# An antibody Fv against bacterial thioredoxin

A lone lysine stands out in this site on bacterial thioredoxin, the only basic residue among many acidic side chains and a small hydrophobic patch.

Target sequence: MPAGSAVRDVTDDTFASEVLTESSKRPVVVDFWAPWCGPCRVLGPIIERVAAEYGGSVVLAKLNTDENPAVPSKFGIRSIPTLLIFKDGELKGSIVGFRPKSELKKRLDEALV

Starting Fv: VH: QVQLVQSGAEVKKPGASVKVSCKASGYSFTRYAIHWVRQAPGQGLEWMGRIYPLSGNTKYAPRLQDRVTMTRDTSTSTVYMELSSLRSEDTAVYYCARNGPILTPFAYWGQGTTVTVSS VL: DVVMTQSPLSLPVTLGQPASISCKSSQSLSVSSIFNYLNWFQQRPGQSPRRLIYEVSKRASGVPDRFSGSGSGTDFTLKISRVEAEDVGVYYCMQNLQLPQTFGQGTRLEIK

Co-folded model of the target and the binder:
Amino acid sequence: MPAGSAVRDVTDDTFASEVLTESSKRPVVVDFWAPWCGPCRVLGPIIERVAAEYGGSVVLAKLNTDENPAVPSKFGIRSIPTLLIFKDGELKGSIVGFRPKSELKKRLDEALV
Amino acid sequence: QVQLVQSGAEVKKPGASVKVSCKASGYSFTRYAIHWVRQAPGQGLEWMGRIYPLSGNTKYAPRLQDRVTMTRDTSTSTVYMELSSLRSEDTAVYYCARNGPILTPFAYWGQGTTVTVSS
Amino acid sequence: DVVMTQSPLSLPVTLGQPASISCKSSQSLSVSSIFNYLNWFQQRPGQSPRRLIYEVSKRASGVPDRFSGSGSGTDFTLKISRVEAEDVGVYYCMQNLQLPQTFGQGTRLEIK
């Protein structure tokens, strides 16, 4: 996690309030990651910058799958990194694997329409 | 099979501290949080907080935040809950509990530890 | 904090008759179609609590089908279609939508 980020770290037991409830106010992008995952460490700063370009109208959350198995299992997360996009309490999009910034922004824009 | 085995009953005086242990077995200790819930005599259940053993990350109920500390020892698969500045209202049975694998809350419970605070 | 309010607090029931317990939350627990955040626990005399119902209506393993849960939003119900002697105990609803997780006051079920 980059220092000084407005990114929220979420857990299985805070996911509902910090992602689902929050997504009724602003869309929430959830980054499913683990410390041992090299591509996850590259993607994190990129998606943080992409989210920041929305001027605070998009929230970025991160969930460490090593100690939070329940939310990933519910969504069928089979590999990391995976990004899930939530709006109005519902899953609106997913991005599996590493993607460059331009594709992340395109996919996020599409999910938010 | 998942088991949570707690330390034995304790009698304490007001102002003292108590440390209750919860030894986990039958699963990968560091994959799941351990929660603590207490029950005063004749009363309902109160969530106290939880700890993630891998990271040591904790969250506590705001009502207890100034007095509760949760720690773990991964080498013994044991979680500890310490409550300081004890008062008579802290007399309760203290339980540790673990969620099930797909957010089924508190699927597994320890046997409970009675803590009595009296002068 | 989300306040969970149960009624009745005491429920004497004749063996073989139905029982119904109400639980109301101070805010909606219906924030998504993906997860359901209302749970029920049973505590028999002298025992630790045990899970009974999760996600409003799903029975935990080993729970007889005479137990059922229903509801949405802020209003939830636990029903026992035919009360048996082993059902004596206290029943708690609980929300896991947000921290702190909170329980209802409990409903004591007794056989009259």

All structures and binding effects here come from computer modelling, not measurement. Antibody residues carry HC (heavy chain) or LC (light chain) and are numbered sequentially along each chain; unprefixed residues belong to the target.

At the start, the HC loops face T11 to D13 and D66 to V71. LC CDR1 covers F15, L20 and F75 and reaches E90, while LC E55 pairs with the lysine, K74.

## The LC loops and HC CDR2

Variant 1 combines LC V31H and LC E55D and is predicted to be very harmful. LC V31 only grazes L20, T21 and G89, whereas LC E55 forms the salt bridge to K74. A shorter aspartate may fall out of reach, but the variant cannot be placed reliably, so its contacts are unknown.

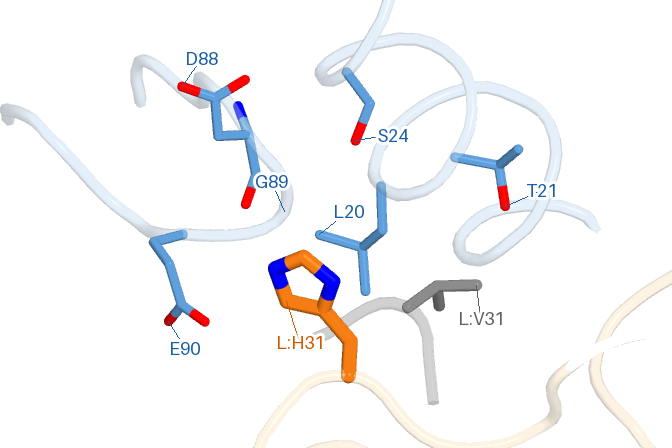
LC V31H, overlaid on the earlier pose near L20, T21 and G89, with the old side chain gray, the new one orange and target residues blue. Dashes in these pictures mark polar contacts in a single prediction; the text follows the consensus of the predictions, so the two can differ.

Variant 2, HC L54Y with LC L99I, is also predicted to be strongly harmful. The original leucines rest against D66/E67 and D13/T14, respectively. A bulky ring or altered branching might fit poorly, though no dependable pose emerges to show it.

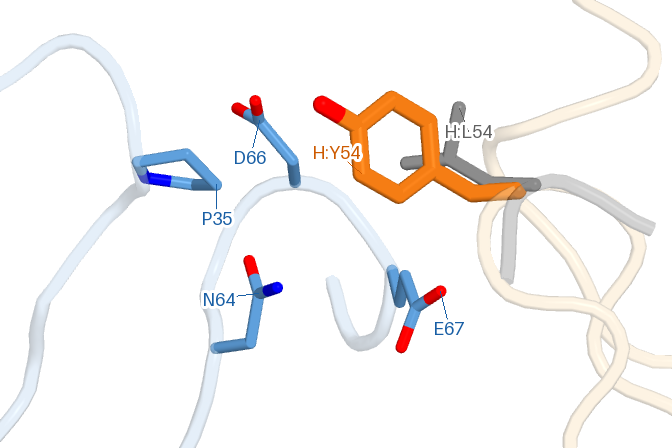
HC L54Y beside D66 and E67.

For HC L54T and LC S33G, variant 3, the prediction is again very harmful, and the binding geometry is unresolved. Threonine offers less nonpolar surface to D66 and E67. Glycine removes the hydroxyl that bonds to E90 and may loosen the loop.

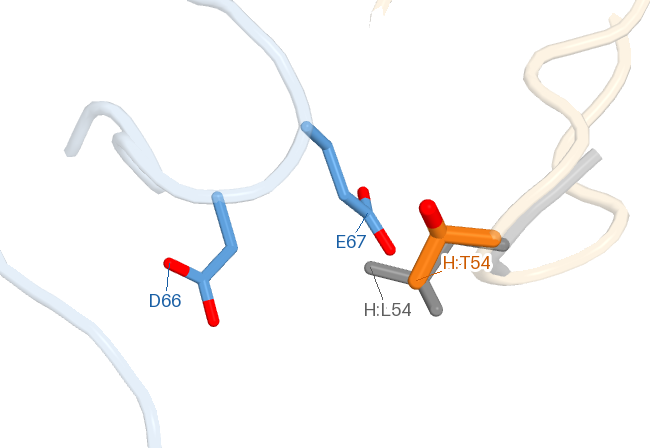
HC L54T beside D66 and E67.

Variant 4 brings HC L54D and HC L103H, a pair predicted to be severely harmful. Without a trustworthy pose, chemistry is the only guide. Aspartate would face the like charges of D66 and E67, and polar histidine replaces a leucine nestled against D12, A70 and V71.

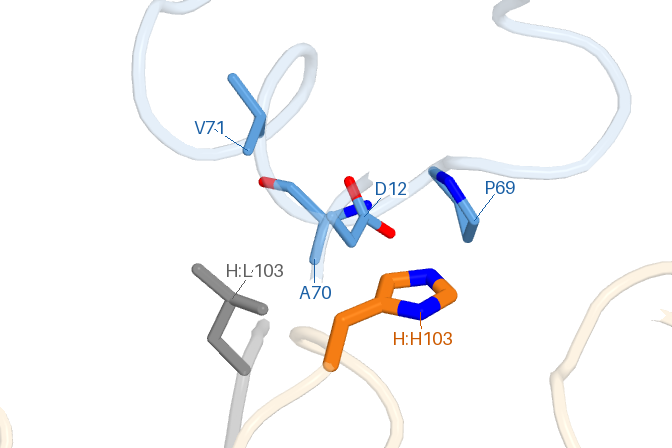
HC L103H, overlaid on the earlier pose near D12, A70 and V71.

In variant 5, HC Y52R and LC F35Y are predicted to be very helpful. HC R52 keeps the tyrosine's packing on T11 and E67 and its hydrogen bond to N68, adding a salt bridge to D13 and a bond to the E67 backbone. A long cation plausibly suits this acidic corner. LC Y35 packs only against K74 in this model, where phenylalanine also meets F15, L20 and F75. Elsewhere, LC I34 gains F86 and LC L99 loses packing on D13. Neither replacement is tested alone, and both enter the working design.

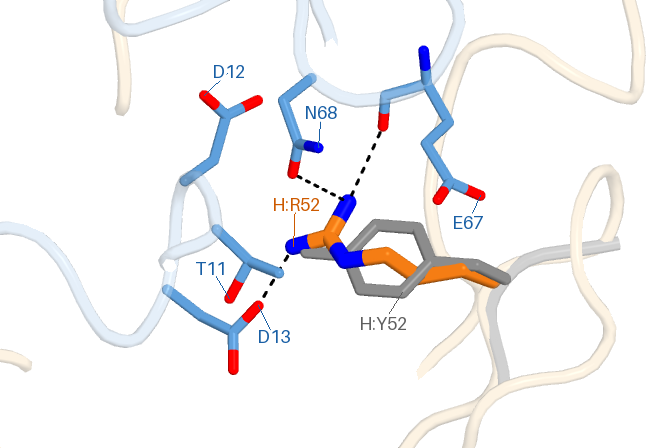
HC Y52R among T11, D13, E67 and N68.

## HC CDR3 and the CDR1 loops

Variant 6 tries HC L103D with LC Y35N and is predicted to be highly harmful. HC D103 loses V71 and puts a negative charge beside D12, while the small LC N35 hardly reaches K74. Hydrogen bonds from LC S32 to G89 and from the LC S33 backbone to E90 also disappear. Repulsion and lost packing probably both contribute.

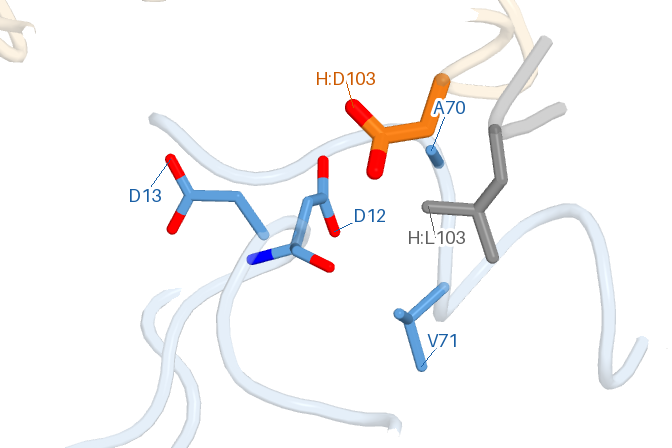
HC L103D near D12, A70 and V71.

HC R31Y and LC I34H, in variant 7, are predicted to be very harmful. HC Y31 still lies against P69 but lacks the arginine's hydrogen bond to the T65 backbone. LC H34 gives up packing on F86 and gains bonds to E90 and the L91 backbone. The new polar contacts apparently do not repay the losses.

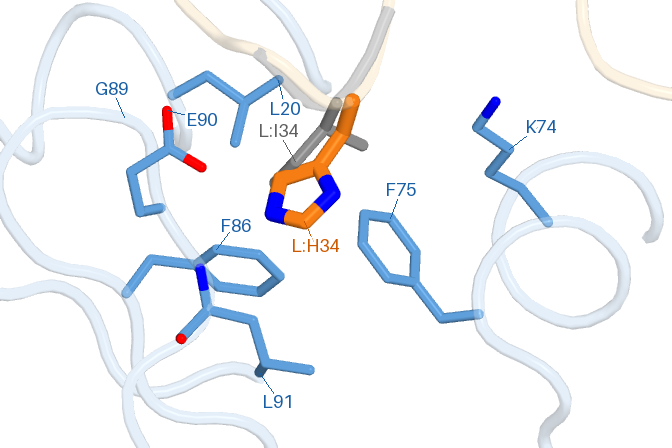
LC I34H among F75, F86, E90 and L91.

Variant 8 pairs HC L103N with LC S32E, and the predicted effect is harmful. HC N103 bonds to the D12 backbone but, like aspartate, loses V71. LC E32 trades the G89 backbone bond for one to S24 and approaches the like charge of D88, while LC S33 loses both bonds to E90. Either site could account for the decline.

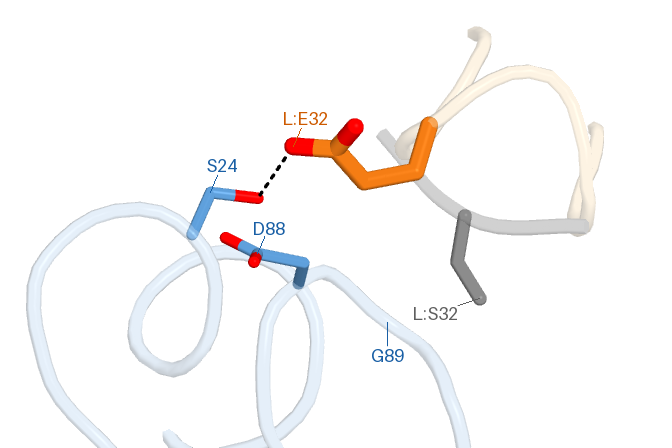
LC S32E near S24, D88 and G89, with the old binder overlaid on the new pose.

## Around D13 and A16

Variant 9, LC V31N plus LC Y37I, is predicted to be harmful. LC N31 remains as peripheral as the valine. LC I37 only brushes A16, where the ring sits snugly in the working design, although LC Y35 picks up that contact. HC R50 also loses its T11 bond and D13 packing, so the cost may be partly indirect.

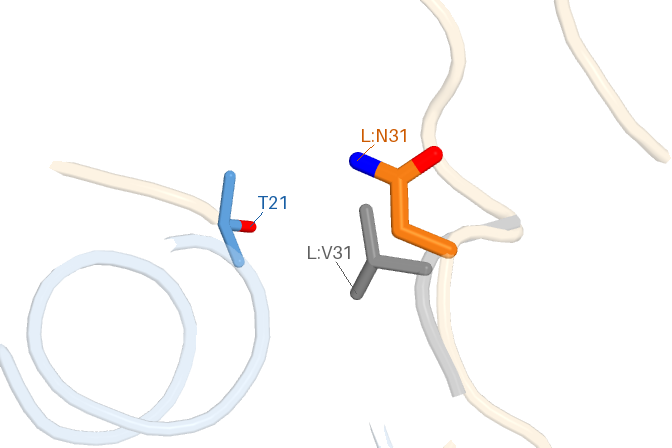
LC V31N near T21.

With HC R50H and LC L99Y, variant 10 is predicted to be strongly harmful. Histidine still touches D13 but forfeits the salt bridge and the T11 hydrogen bond. LC Y99 loses T14 and finds no lasting partner. New bonds to D13 from HC H35 and HC N99 fail to compensate, suggesting that this aspartate prefers a charged partner.

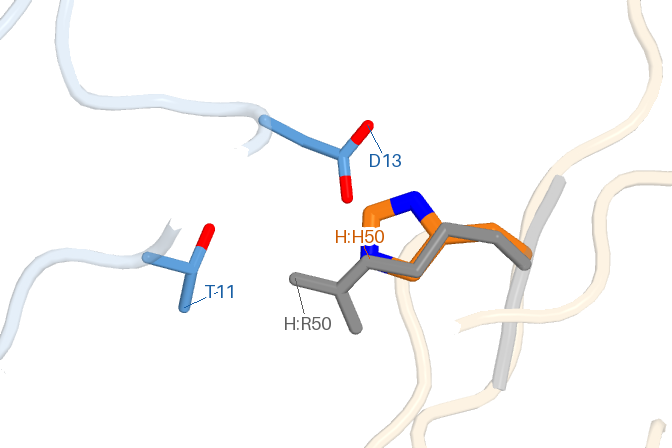
HC R50H beside T11 and D13.

Variant 11 introduces LC Y37F and LC Q101W, which together are predicted to be helpful. Without the hydroxyl, LC F37 keeps A16 and also reaches L20. LC W101 lays its broad ring against D13, which glutamine only skims. Better packing at either position could explain the gain, and both replacements join the working design.

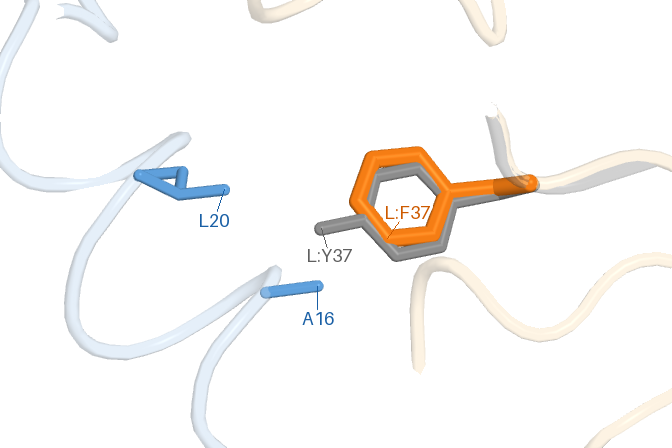
LC Y37F beside A16 and L20.

## The edge from T65 to S73

HC R31S and HC I102K make variant 12, predicted to be harmful. The short serine loses the T65 backbone bond and most contact with P69. HC K102 settles against S73, which isoleucine only grazes, while LC F37 slips off L20.

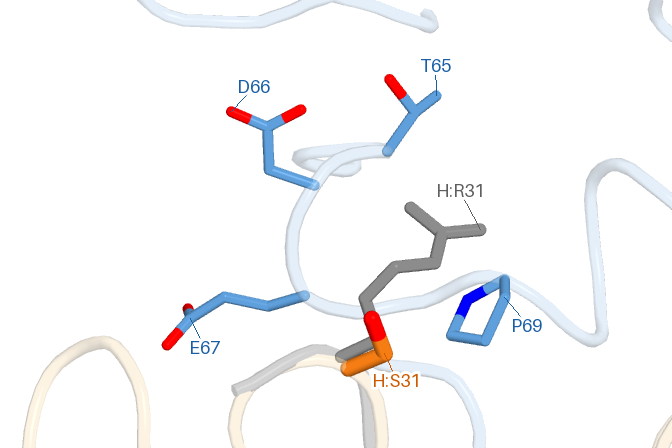
HC R31S near T65 and P69.

Variant 13 repeats HC R31S, now with LC N96S, and it too is predicted to be harmful. The T65 bond and P69 packing vanish again, whereas LC S96 stays marginal to A16, like the asparagine. The shared loss points toward HC R31, although LC S33 also releases E90 and LC I34 leaves F75.

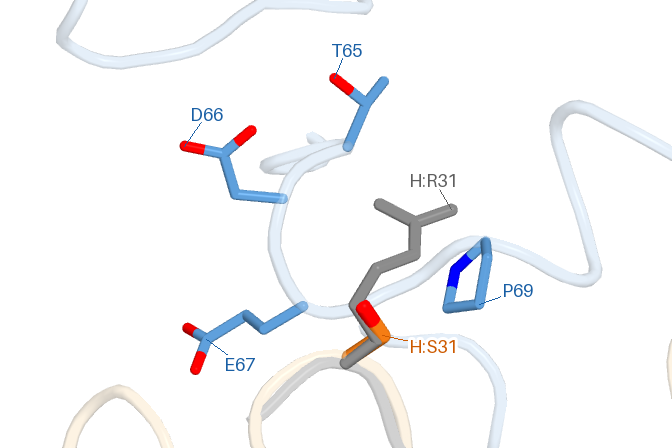
HC R31S with T65, D66, E67 and P69.

In variant 14, HC N57T and HC I102K are predicted to be harmless, leaving the outcome about level. Neither residue at HC 57 holds a steady contact, and HC K102 merely brushes A70 and S73. HC R52 exchanges its D13 salt bridge and its E67 and N68 hydrogen bonds for a salt bridge to E67, so its network seems adaptable. The tolerated lysine further implicates HC R31S in variant 12. The working design is unchanged.

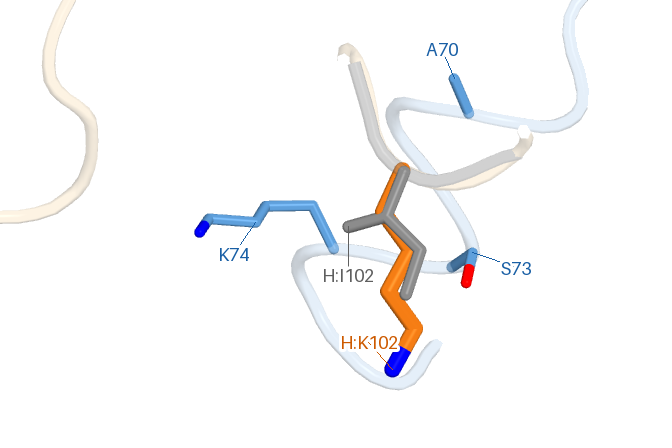
HC I102K near A70, S73 and K74.

## The acidic flanks and LC CDR1

Variant 15 carries HC L54F and LC S32Y and is predicted to be harmful. HC F54 meets the same D66 and E67 as leucine. LC Y32 gives up the G89 bond and reaches the backbones of L20 and S24, while LC S33 loses its E90 bonds and LC I34 loses F75. As in variant 8, a larger residue at LC 32 appears to unsettle its neighbour.

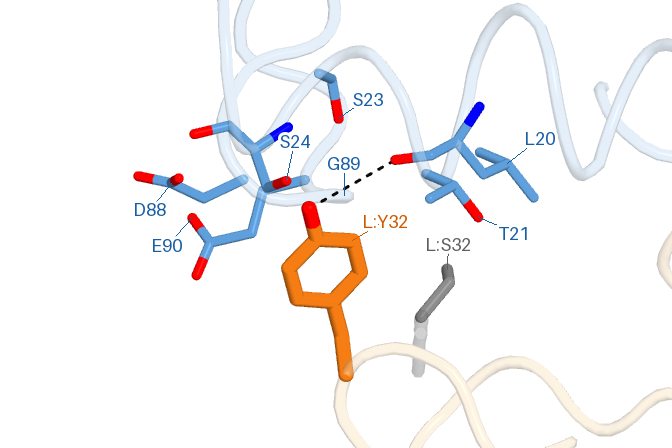
LC S32Y among L20, S24, D88, G89 and E90.

For variant 16, LC F37V with LC L99K, the predicted effect is harmless, with no clear gain. Valine loses the ring's packing on A16 and L20, and LC L97 loses its backbone bond to S17. Lysine turns a glancing contact with D13 into a salt bridge, and LC Y35 moves onto A16. Gains and losses may cancel; neither replacement is kept.

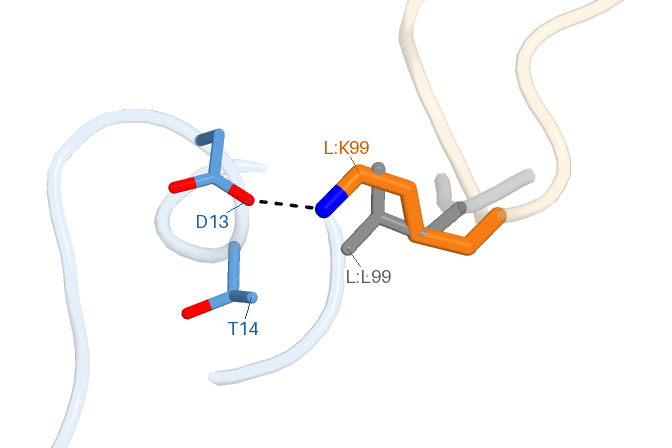
LC L99K beside D13 and T14.

## The whole interface

The best design is variant 11, carrying HC Y52R, LC F35Y, LC Y37F and LC Q101W. Its interface is modelled with confidence, and its predicted binding is far better than that of the starting Fv.

Final Fv: VH: QVQLVQSGAEVKKPGASVKVSCKASGYSFTRYAIHWVRQAPGQGLEWMGRIRPLSGNTKYAPRLQDRVTMTRDTSTSTVYMELSSLRSEDTAVYYCARNGPILTPFAYWGQGTTVTVSS VL: DVVMTQSPLSLPVTLGQPASISCKSSQSLSVSSIYNFLNWFQQRPGQSPRRLIYEVSKRASGVPDRFSGSGSGTDFTLKISRVEAEDVGVYYCMQNLQLPWTFGQGTRLEIK

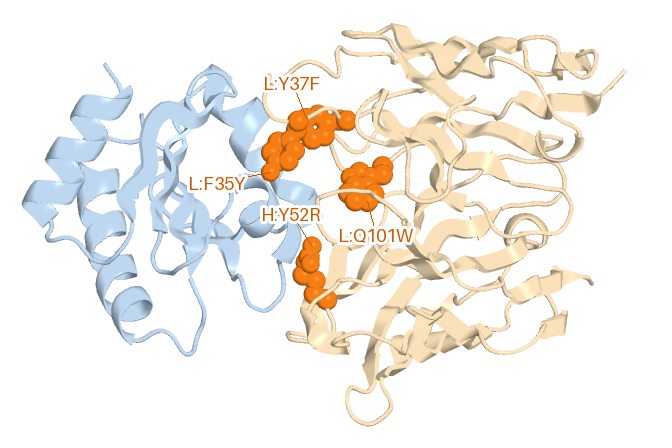
The final complex, with the target pale blue, the binder pale orange and side chains that differ from the start as orange spheres.

Because every variant changes two residues, preferences at single positions remain inferences. The predictions favor arginines at HC 50 and HC 52 facing the acidic surface around D13 and E67, and another at HC 31 reaching T65 and P69. They favor keeping leucine at HC 54 and HC 103, and glutamate at LC 55 opposite K74.

On the hydrophobic side, the favored arrangement has LC I34 against F75, LC F37 against A16 and L20, and LC Y35 covering F15, L20, K74 and F75, as it does in the final model. LC W101 adds packing at D13, while small serines at LC 32 and LC 33 hold the hydrogen bonds to G89 and E90.

The predictions argue against acidic side chains near D12, D66, E67 or D88, polar residues at HC 103, extra bulk at LC 32, and shrinking the ring at LC 37 without a compensating contact.